Designing a small binder for a Cohnella ginsengisoli glycosyltransferase

The target is a glycosyltransferase family 4 protein from Cohnella ginsengisoli, possibly a single domain of it. Its site is a mostly helical surface that mixes aromatic, aliphatic and charged side chains.

Target sequence: MDLYVRQLKNGLERRGHKVDILSRLPDGSGYSLLNKGAAVLRSAIHPLVEANAKGYFEDHIPDLDPLIQELEIERYAYELGAAYFDVGSYDLIHAQDIISAKALSRIKKPDTALVTTIHGYWAGEWFLTLREQRMLDDPARRERLWQYAGFREQSGLIPADAATLPTNWMRDIMSNDFAVPLEKLTVVPNGIDIGDFMKRMNAGTTFRCPHDKKSDYLFGET

The starting minibinder has 66 residues: MAKKFNLDTKDPELRELIREEYGDEDYDDEDDEDDDFDEEEVKQWRKNGVPAFKVKLLKAIRKLRK

In silico complex, binder last:
């Protein structure tokens, strides 16, 4: 659990809200509501995901890039791990990355609000890693992987009622390179307290967080 | 590499992955072998874009909670 989530959790709890954190276990062995100790193991989830995803890919997308297959399997696994818990019981979900945002958007109830904060440029960082590994030399493969990365960025941000990013640079990338509407995006610097977070988000979007009522919050992260 | 994203890709594999992500298939009750599940939740998952094959996975993981 990083400093950002801890600071917001503490601020919310001081205001009388109940806050849970859904994340991977630190040792990678599973998925957990960290503050409650409830967990589901990777070993209970991944064999099911791998068997079913491989079958789907073989039947429908037999030439799918192995890197995309690996990422899709991990993404599916997170979604199933999250679904193990009752994420529909919360008033608001605050996702910390595009993977948790998309997964939680699919399994939440309609009444649950979704706010998404991204802390980094996932597509860019992934491509730097792939380049260092010499996996981008073929232009056709590089183009396909980039379109996939852009799809993940856009589809991870679009479902949110409001999305925030730490810098203007990040906002401009998501808008210019991945076609995320500017009106969806609000710049909120890291390290800001919960009151300032709410003010900036409310000023930048039509979404209004319920700050006057005690609420049940879920932070979601991979 | 900073090419603008285009949902209308010509790559057939990416088009199928995108189509699967948005759940274009109509859900029906052919999967009624598991009458214990709340049909409204399953309908909500499908409306949110969960494809039919993943609905079965979501049901399986929920059974682990017992």

All structures and outcomes here are computed, with a prediction of the interface deciding each comparison in place of an experiment. Each design is made from the best one so far, called the working design, and is compared with it.

What happens with F5H, in the binder's opening loop? Predicted binding is essentially unchanged. The phenylalanine lies against target Q147, G150, F151, Q154 and F178 and makes a backbone hydrogen bond with D177, whereas histidine only grazes target Q154 and A179. The contacts do not explain why this loss costs so little. The binder keeps F5.

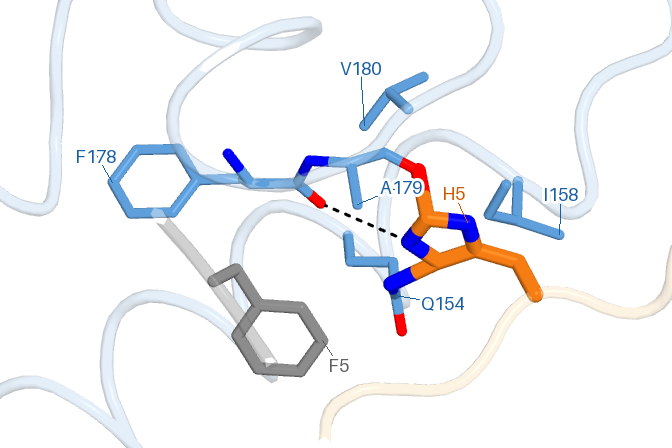
F5H near target Q154, F178 and A179, with the old binder laid onto the new pose, the old side chain gray, the new one orange and target residues blue. Here and below, any dashes link polar atoms that lie close in one sampled model; a bond that most other predictions lack is treated as absent in the text.

How does F53D, in the binder's third helix, fare? It ranks lower and is dropped. The original ring rests on target Y56 and Y76, and with aspartate the binder cannot be placed reliably. The new contacts are therefore unknown, but a small charged group is probably a poor partner for these aromatic rings.

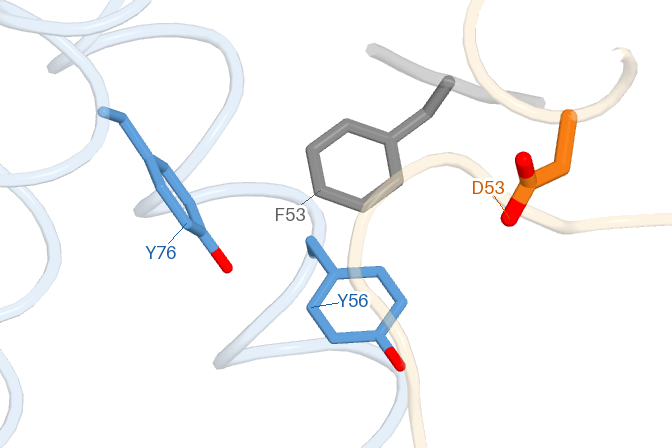
F53D beside target Y56 and Y76, with the variant laid onto the earlier design's pose.

What if the binder's loops take M1Y, G49W and V50Y together? Predicted binding is reduced, and none is kept. Beforehand, M1 has no stable partner, G49 skims target R106 and V50 sits against that same arginine. Large rings might crowd this spot, but the new pose is uncertain and no single substitution can be blamed.

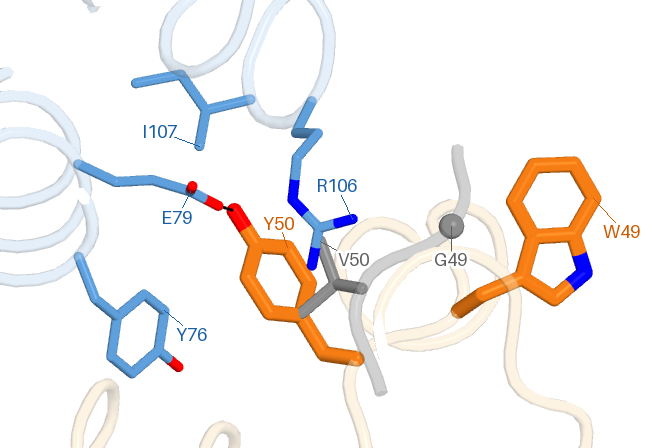
V50Y and G49W with target Y76, E79, R106 and I107.

Does pairing E20D in the first helix with Q44R in the second make a difference? The design ranks about the same. D20 hydrogen-bonds to target Y56, which E20 merely leans on, but binder E16 loses its own bond to that tyrosine. R44 keeps the contact with target P110 and adds K109 and a hydrogen bond to the K108 backbone. These added polar contacts bring no clear net benefit, and the starting design stays.

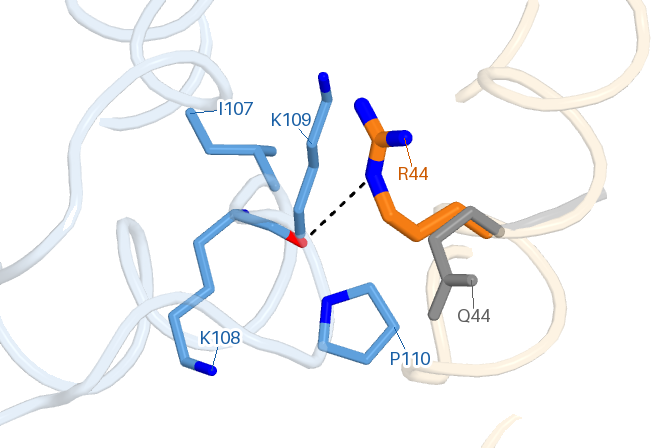
Q44R with target I107, K108, K109 and P110.

What comes of combining F5Y with K54M? Predicted binding is improved. Y5 gives up the backbone bond to target D177, hydrogen-bonds to K102 and settles against F151, Q154, S155, I158 and P159. In the third helix, K54 holds a positive charge near target R75 and R106, while neutral methionine keeps the contact with Y76 and adds E79. The new hydroxyl, the relief of repulsion or both could be responsible. Both substitutions enter the working design.

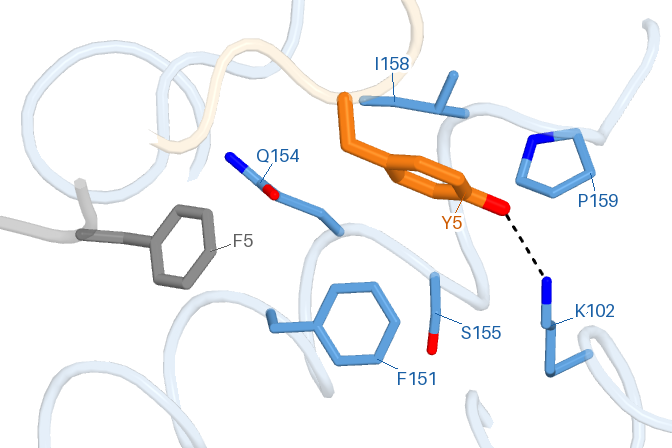
F5Y with target K102, F151, Q154 and I158, the old binder laid onto the new pose.

How does the opening loop take L7I? The calculation has no real preference. Leucine touches target F151, and its isomer also reaches G150 and Q154. One hydrophobic side chain seems to serve about as well as the other, and L7 remains.

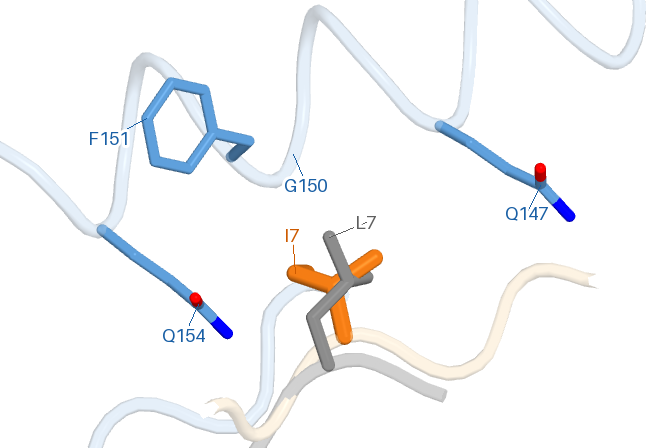
L7I with target Q147, G150, F151 and Q154.

What about E13R together with F53I? This design ranks far lower and is discarded. E13 lies against target I61, D63 and L64, so arginine might seem a good match for the acidic D63. F53, meanwhile, covers target N52, A53, Y56 and Y76. The variant has no dependable pose to inspect. Losing the ring is a plausible cause, given F53D, but the charge reversal may also contribute.

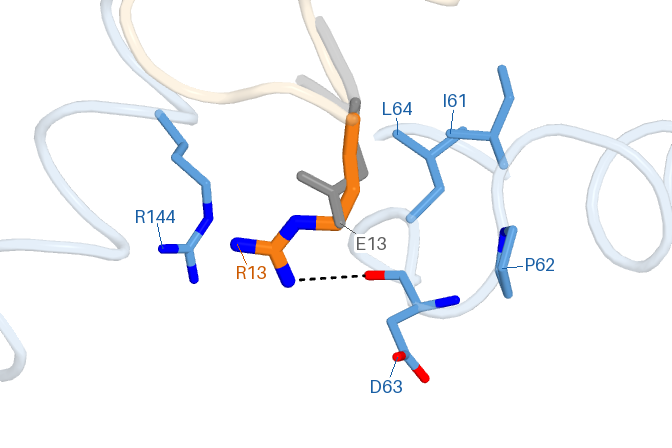
E13R with target I61, D63, L64 and R144.

What does L14D do in the first helix? Predicted binding stays about level. Leucine contacts target R144, Q147 and Y148, while aspartate finds no lasting partner. The pose shifts: binder Y5 picks up target I68 and R144, and binder L7 loses target F151. The rearrangement may compensate for the missing leucine, which the working design retains.

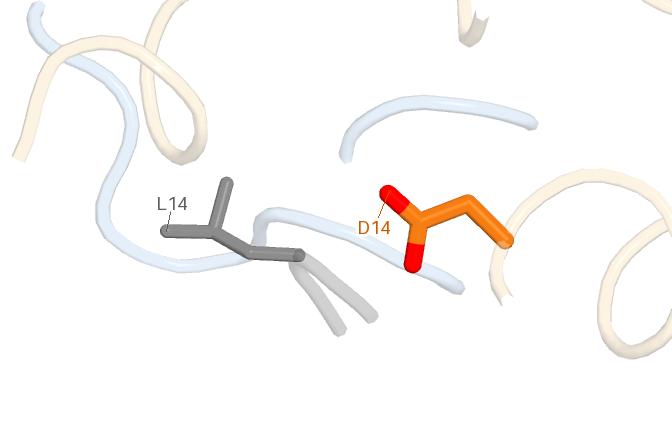
L14D with the old binder laid onto the new pose and no target residue near enough to draw.

And if an acidic side chain is shortened, with E21D? The substitution is expected to enhance affinity and is carried forward. E21 forms salt bridges with target R75, K102 and R106, but also sits near the acidic E72. D21 has no persistent contact in this structure, and binder N6 gains a hydrogen bond to the backbone of target A179. Withdrawing from E72 may help, but with the salt bridges gone the contacts do not readily explain the gain.

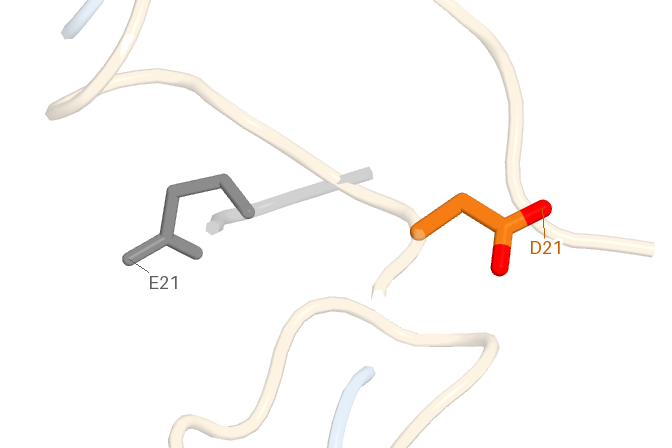
E21D with the old binder laid onto the new pose and no target residue within drawing range.

What is the effect of E20L, next door? It is favored by the calculation and joins the working design. The glutamate has no regular partner at this stage, and leucine lightly brushes target Y56, H60 and I61. A nonpolar side chain may suit that largely hydrophobic patch better than either acid tried here. The effect could also be indirect, since binder D21 now forms a salt bridge with target R75 and touches F151, although it also comes close to E72.

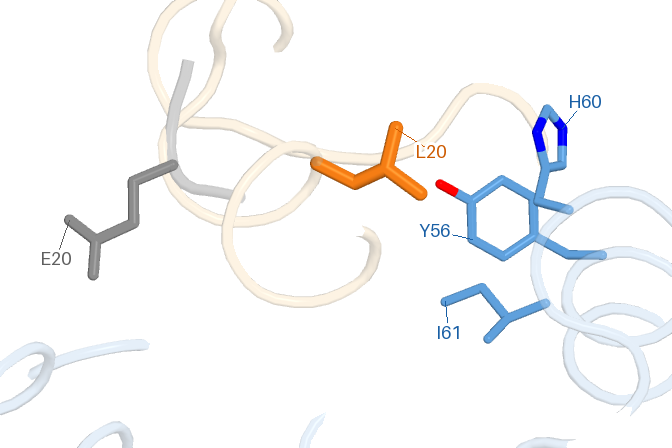
E20L with target Y56, H60 and I61, the old binder laid onto the new pose.

How do L17F and L57K fare as a pair? By the model, the design is far less likely to bind, so both leucines stay. L17 sits against target I61 and Y148, while phenylalanine leaves Y148 and spreads over target F57, I61, L64, E72 and F151. At binder position 57, lysine keeps target L80 but trades L48 and V49 for N52. Binder D21 also loses a salt bridge to target R152. The cause could be a charge on a hydrophobic surface, an oversized ring, or both.

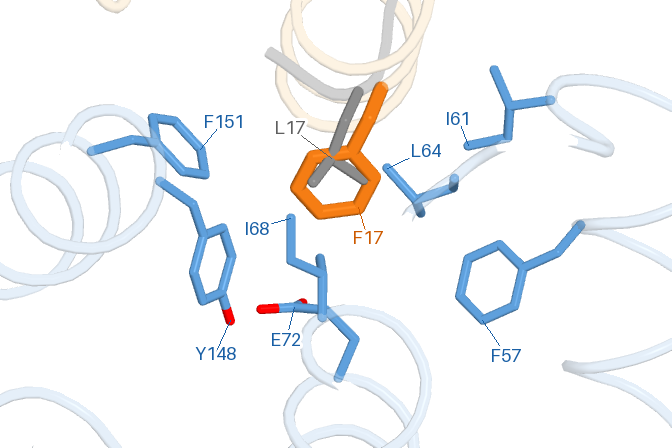
L17F among target F57, I61, L64, E72, Y148 and F151.

Where do T9V, F53W and L58I take the design? It ranks higher, and all three are adopted. Tryptophan keeps the phenylalanine's contacts with target N52, A53, Y56 and Y76 and extends to V49. V9 gives up a hydrogen bond to target Q147, and I58 stays on target L80 while exchanging I107 for A83. Binder W45 takes up target I107 and hydrogen-bonds to its backbone. The broader ring is an appealing explanation, though its share cannot be separated from the others.

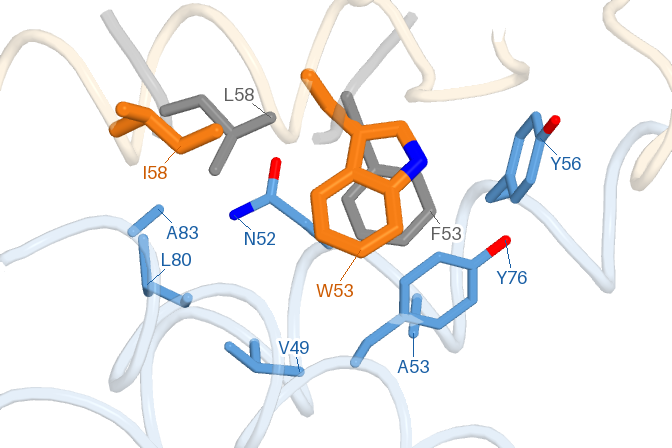
F53W and L58I with target V49, N52, Y56, Y76, L80 and A83.

What follows from D11S, L14V and N48L? Predicted affinity hardly moves, and the set is left behind. S11 replaces a salt bridge to target R144 with a backbone hydrogen bond to Q147. V14 holds target Q147 and Y148 but not R144, and L48 still rests on target R106 without bonding to its backbone. The lost interactions appear dispensable or compensated.

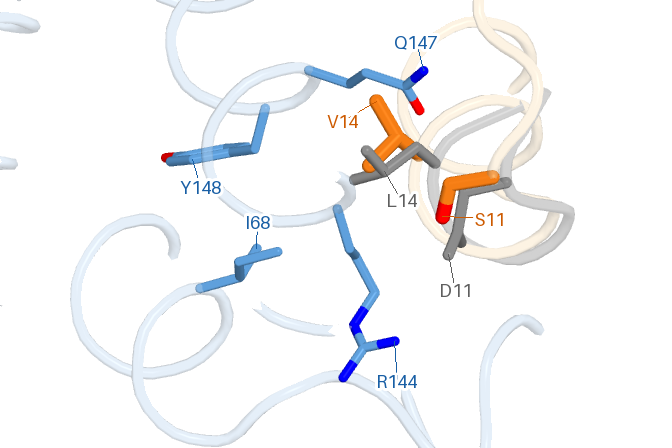
L14V and D11S with target I68, R144, Q147 and Y148.

Suppose the opening loop takes N6E and D8I: what then? The ranking is much the same. E6 loses faint contacts with target Q154 and A179. Where D8 only grazes target Q147, I8 lies on G150, Q154 and F178, but binder L7 leaves target F151, Q154 and F178. One hydrophobic residue seems simply to replace another, and neither substitution is kept.

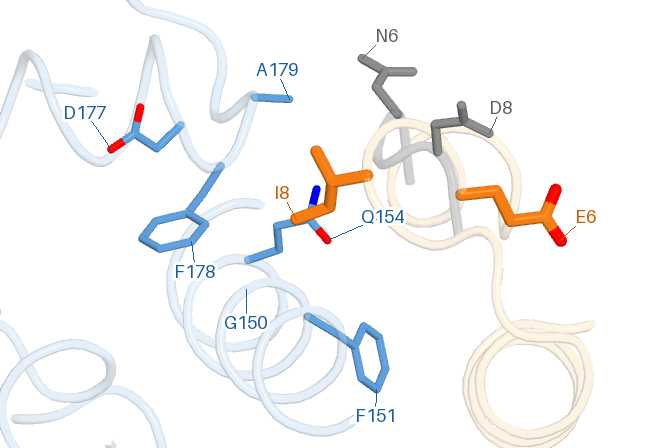
D8I and N6E with target G150, Q154, F178 and A179.

How does the combination of L7M, Q44M and G49W compare? The calculation disfavors it, so the working design stands. M7 keeps target F178 and adds G150 but loses F151 and Q154. M44 extends from target P110 to K108 and K109, while W49 loses glycine's backbone hydrogen bond to target R106. Glycine allows loop shapes that other residues resist, and G49W appears in an earlier lower-ranked design too, so it is a suspect, although neither design isolates it.

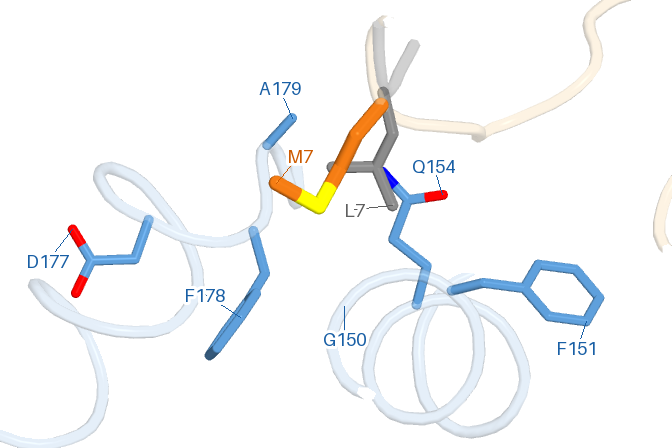
L7M with target G150, F151, Q154 and F178.

Does A60K, in the third helix, matter? Predicted binding is unchanged. Alanine makes no consistent contact, and the longer lysine reaches target L48. This touch is probably too peripheral to count for much, and A60 stays.

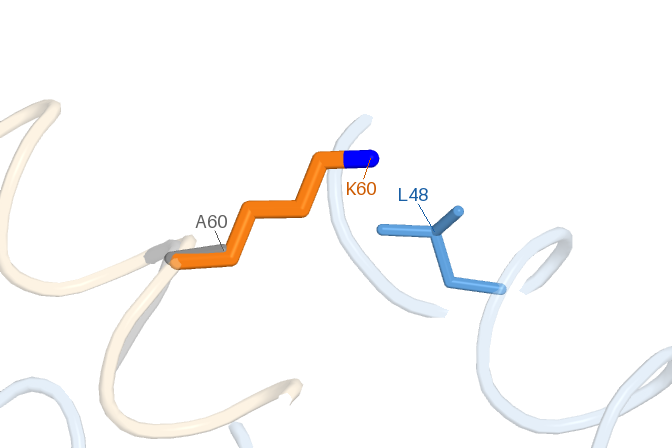
A60K beside target L48.

What does the loop substitution D26E bring? It is neither favored nor disfavored, and is not taken up. Neither acid engages the target steadily, so an extra methylene presumably has little to act on.

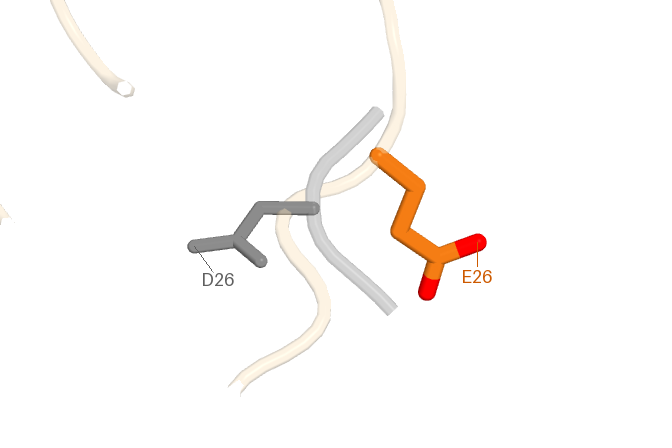
D26E, with no target residue close enough to be drawn.

What happens when L14M accompanies W53S? The pair is expected to reduce affinity and is set aside. M14 keeps the leucine's partners and adds target I68. S53 hydrogen-bonds to target N52 but gives up the tryptophan's packing across V49, A53, Y56 and Y76. Since binder position 14 tolerates other substitutions, the missing ring is the likelier cause.

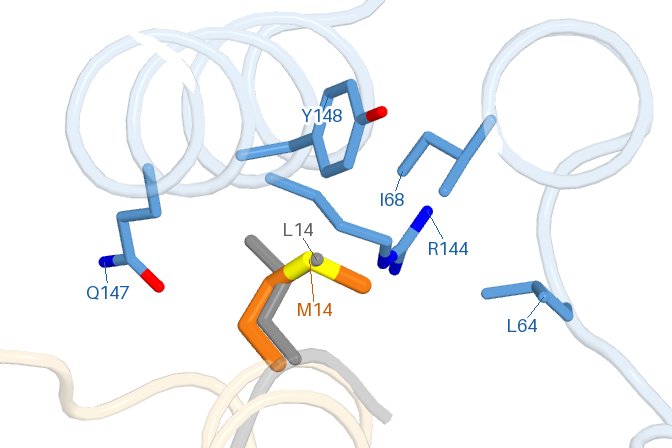
L14M with target L64, I68, R144, Q147 and Y148.

The best design overall carries F5Y, T9V, E20L, E21D, F53W, K54M and L58I. It ranks far above the start, and its interface is predicted with confidence.

Its sequence is: MAKKYNLDVKDPELRELIRLDYGDEDYDDEDDEDDDFDEEEVKQWRKNGVPAWMVKLIKAIRKLRK

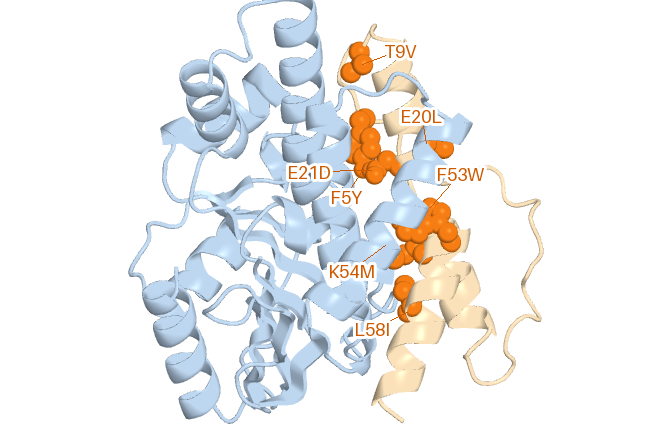
The whole final complex, with the target pale blue, the binder pale orange and the side chains that differ from the start as orange spheres.

The predictions favor a binder whose third helix presents a hydrophobic face. Position 53 calls for a large aromatic ring against target Y56 and Y76, as every design without one ranks lower. Binder M54, L57, I58 and I61 continue that face around target L80, with the uncharged residue at 54 avoiding repulsion from target R75 and R106.

In the first helix, the calculation prefers leucine at 20, beside target Y56, H60 and I61, and aspartate at 21, which in the final structure forms salt bridges with target R75, K102, R106 and R152. These are the only gains traced to single substitutions. Binder L17 lies on target I61 and Y148, while binder Y5, L7 and I18 supply aromatic and aliphatic cover for target F151. Positions 5, 7 and 14 tolerate some variation.

The predictions argue against removing the ring at 53 and, less certainly because the substitutions come in groups, against bulky rings at 49 and 50, arginine at 13, phenylalanine at 17 and lysine at 57. Extra contacts at the edge of the site, as from positions 44 and 60, bring no clear gain in predicted binding.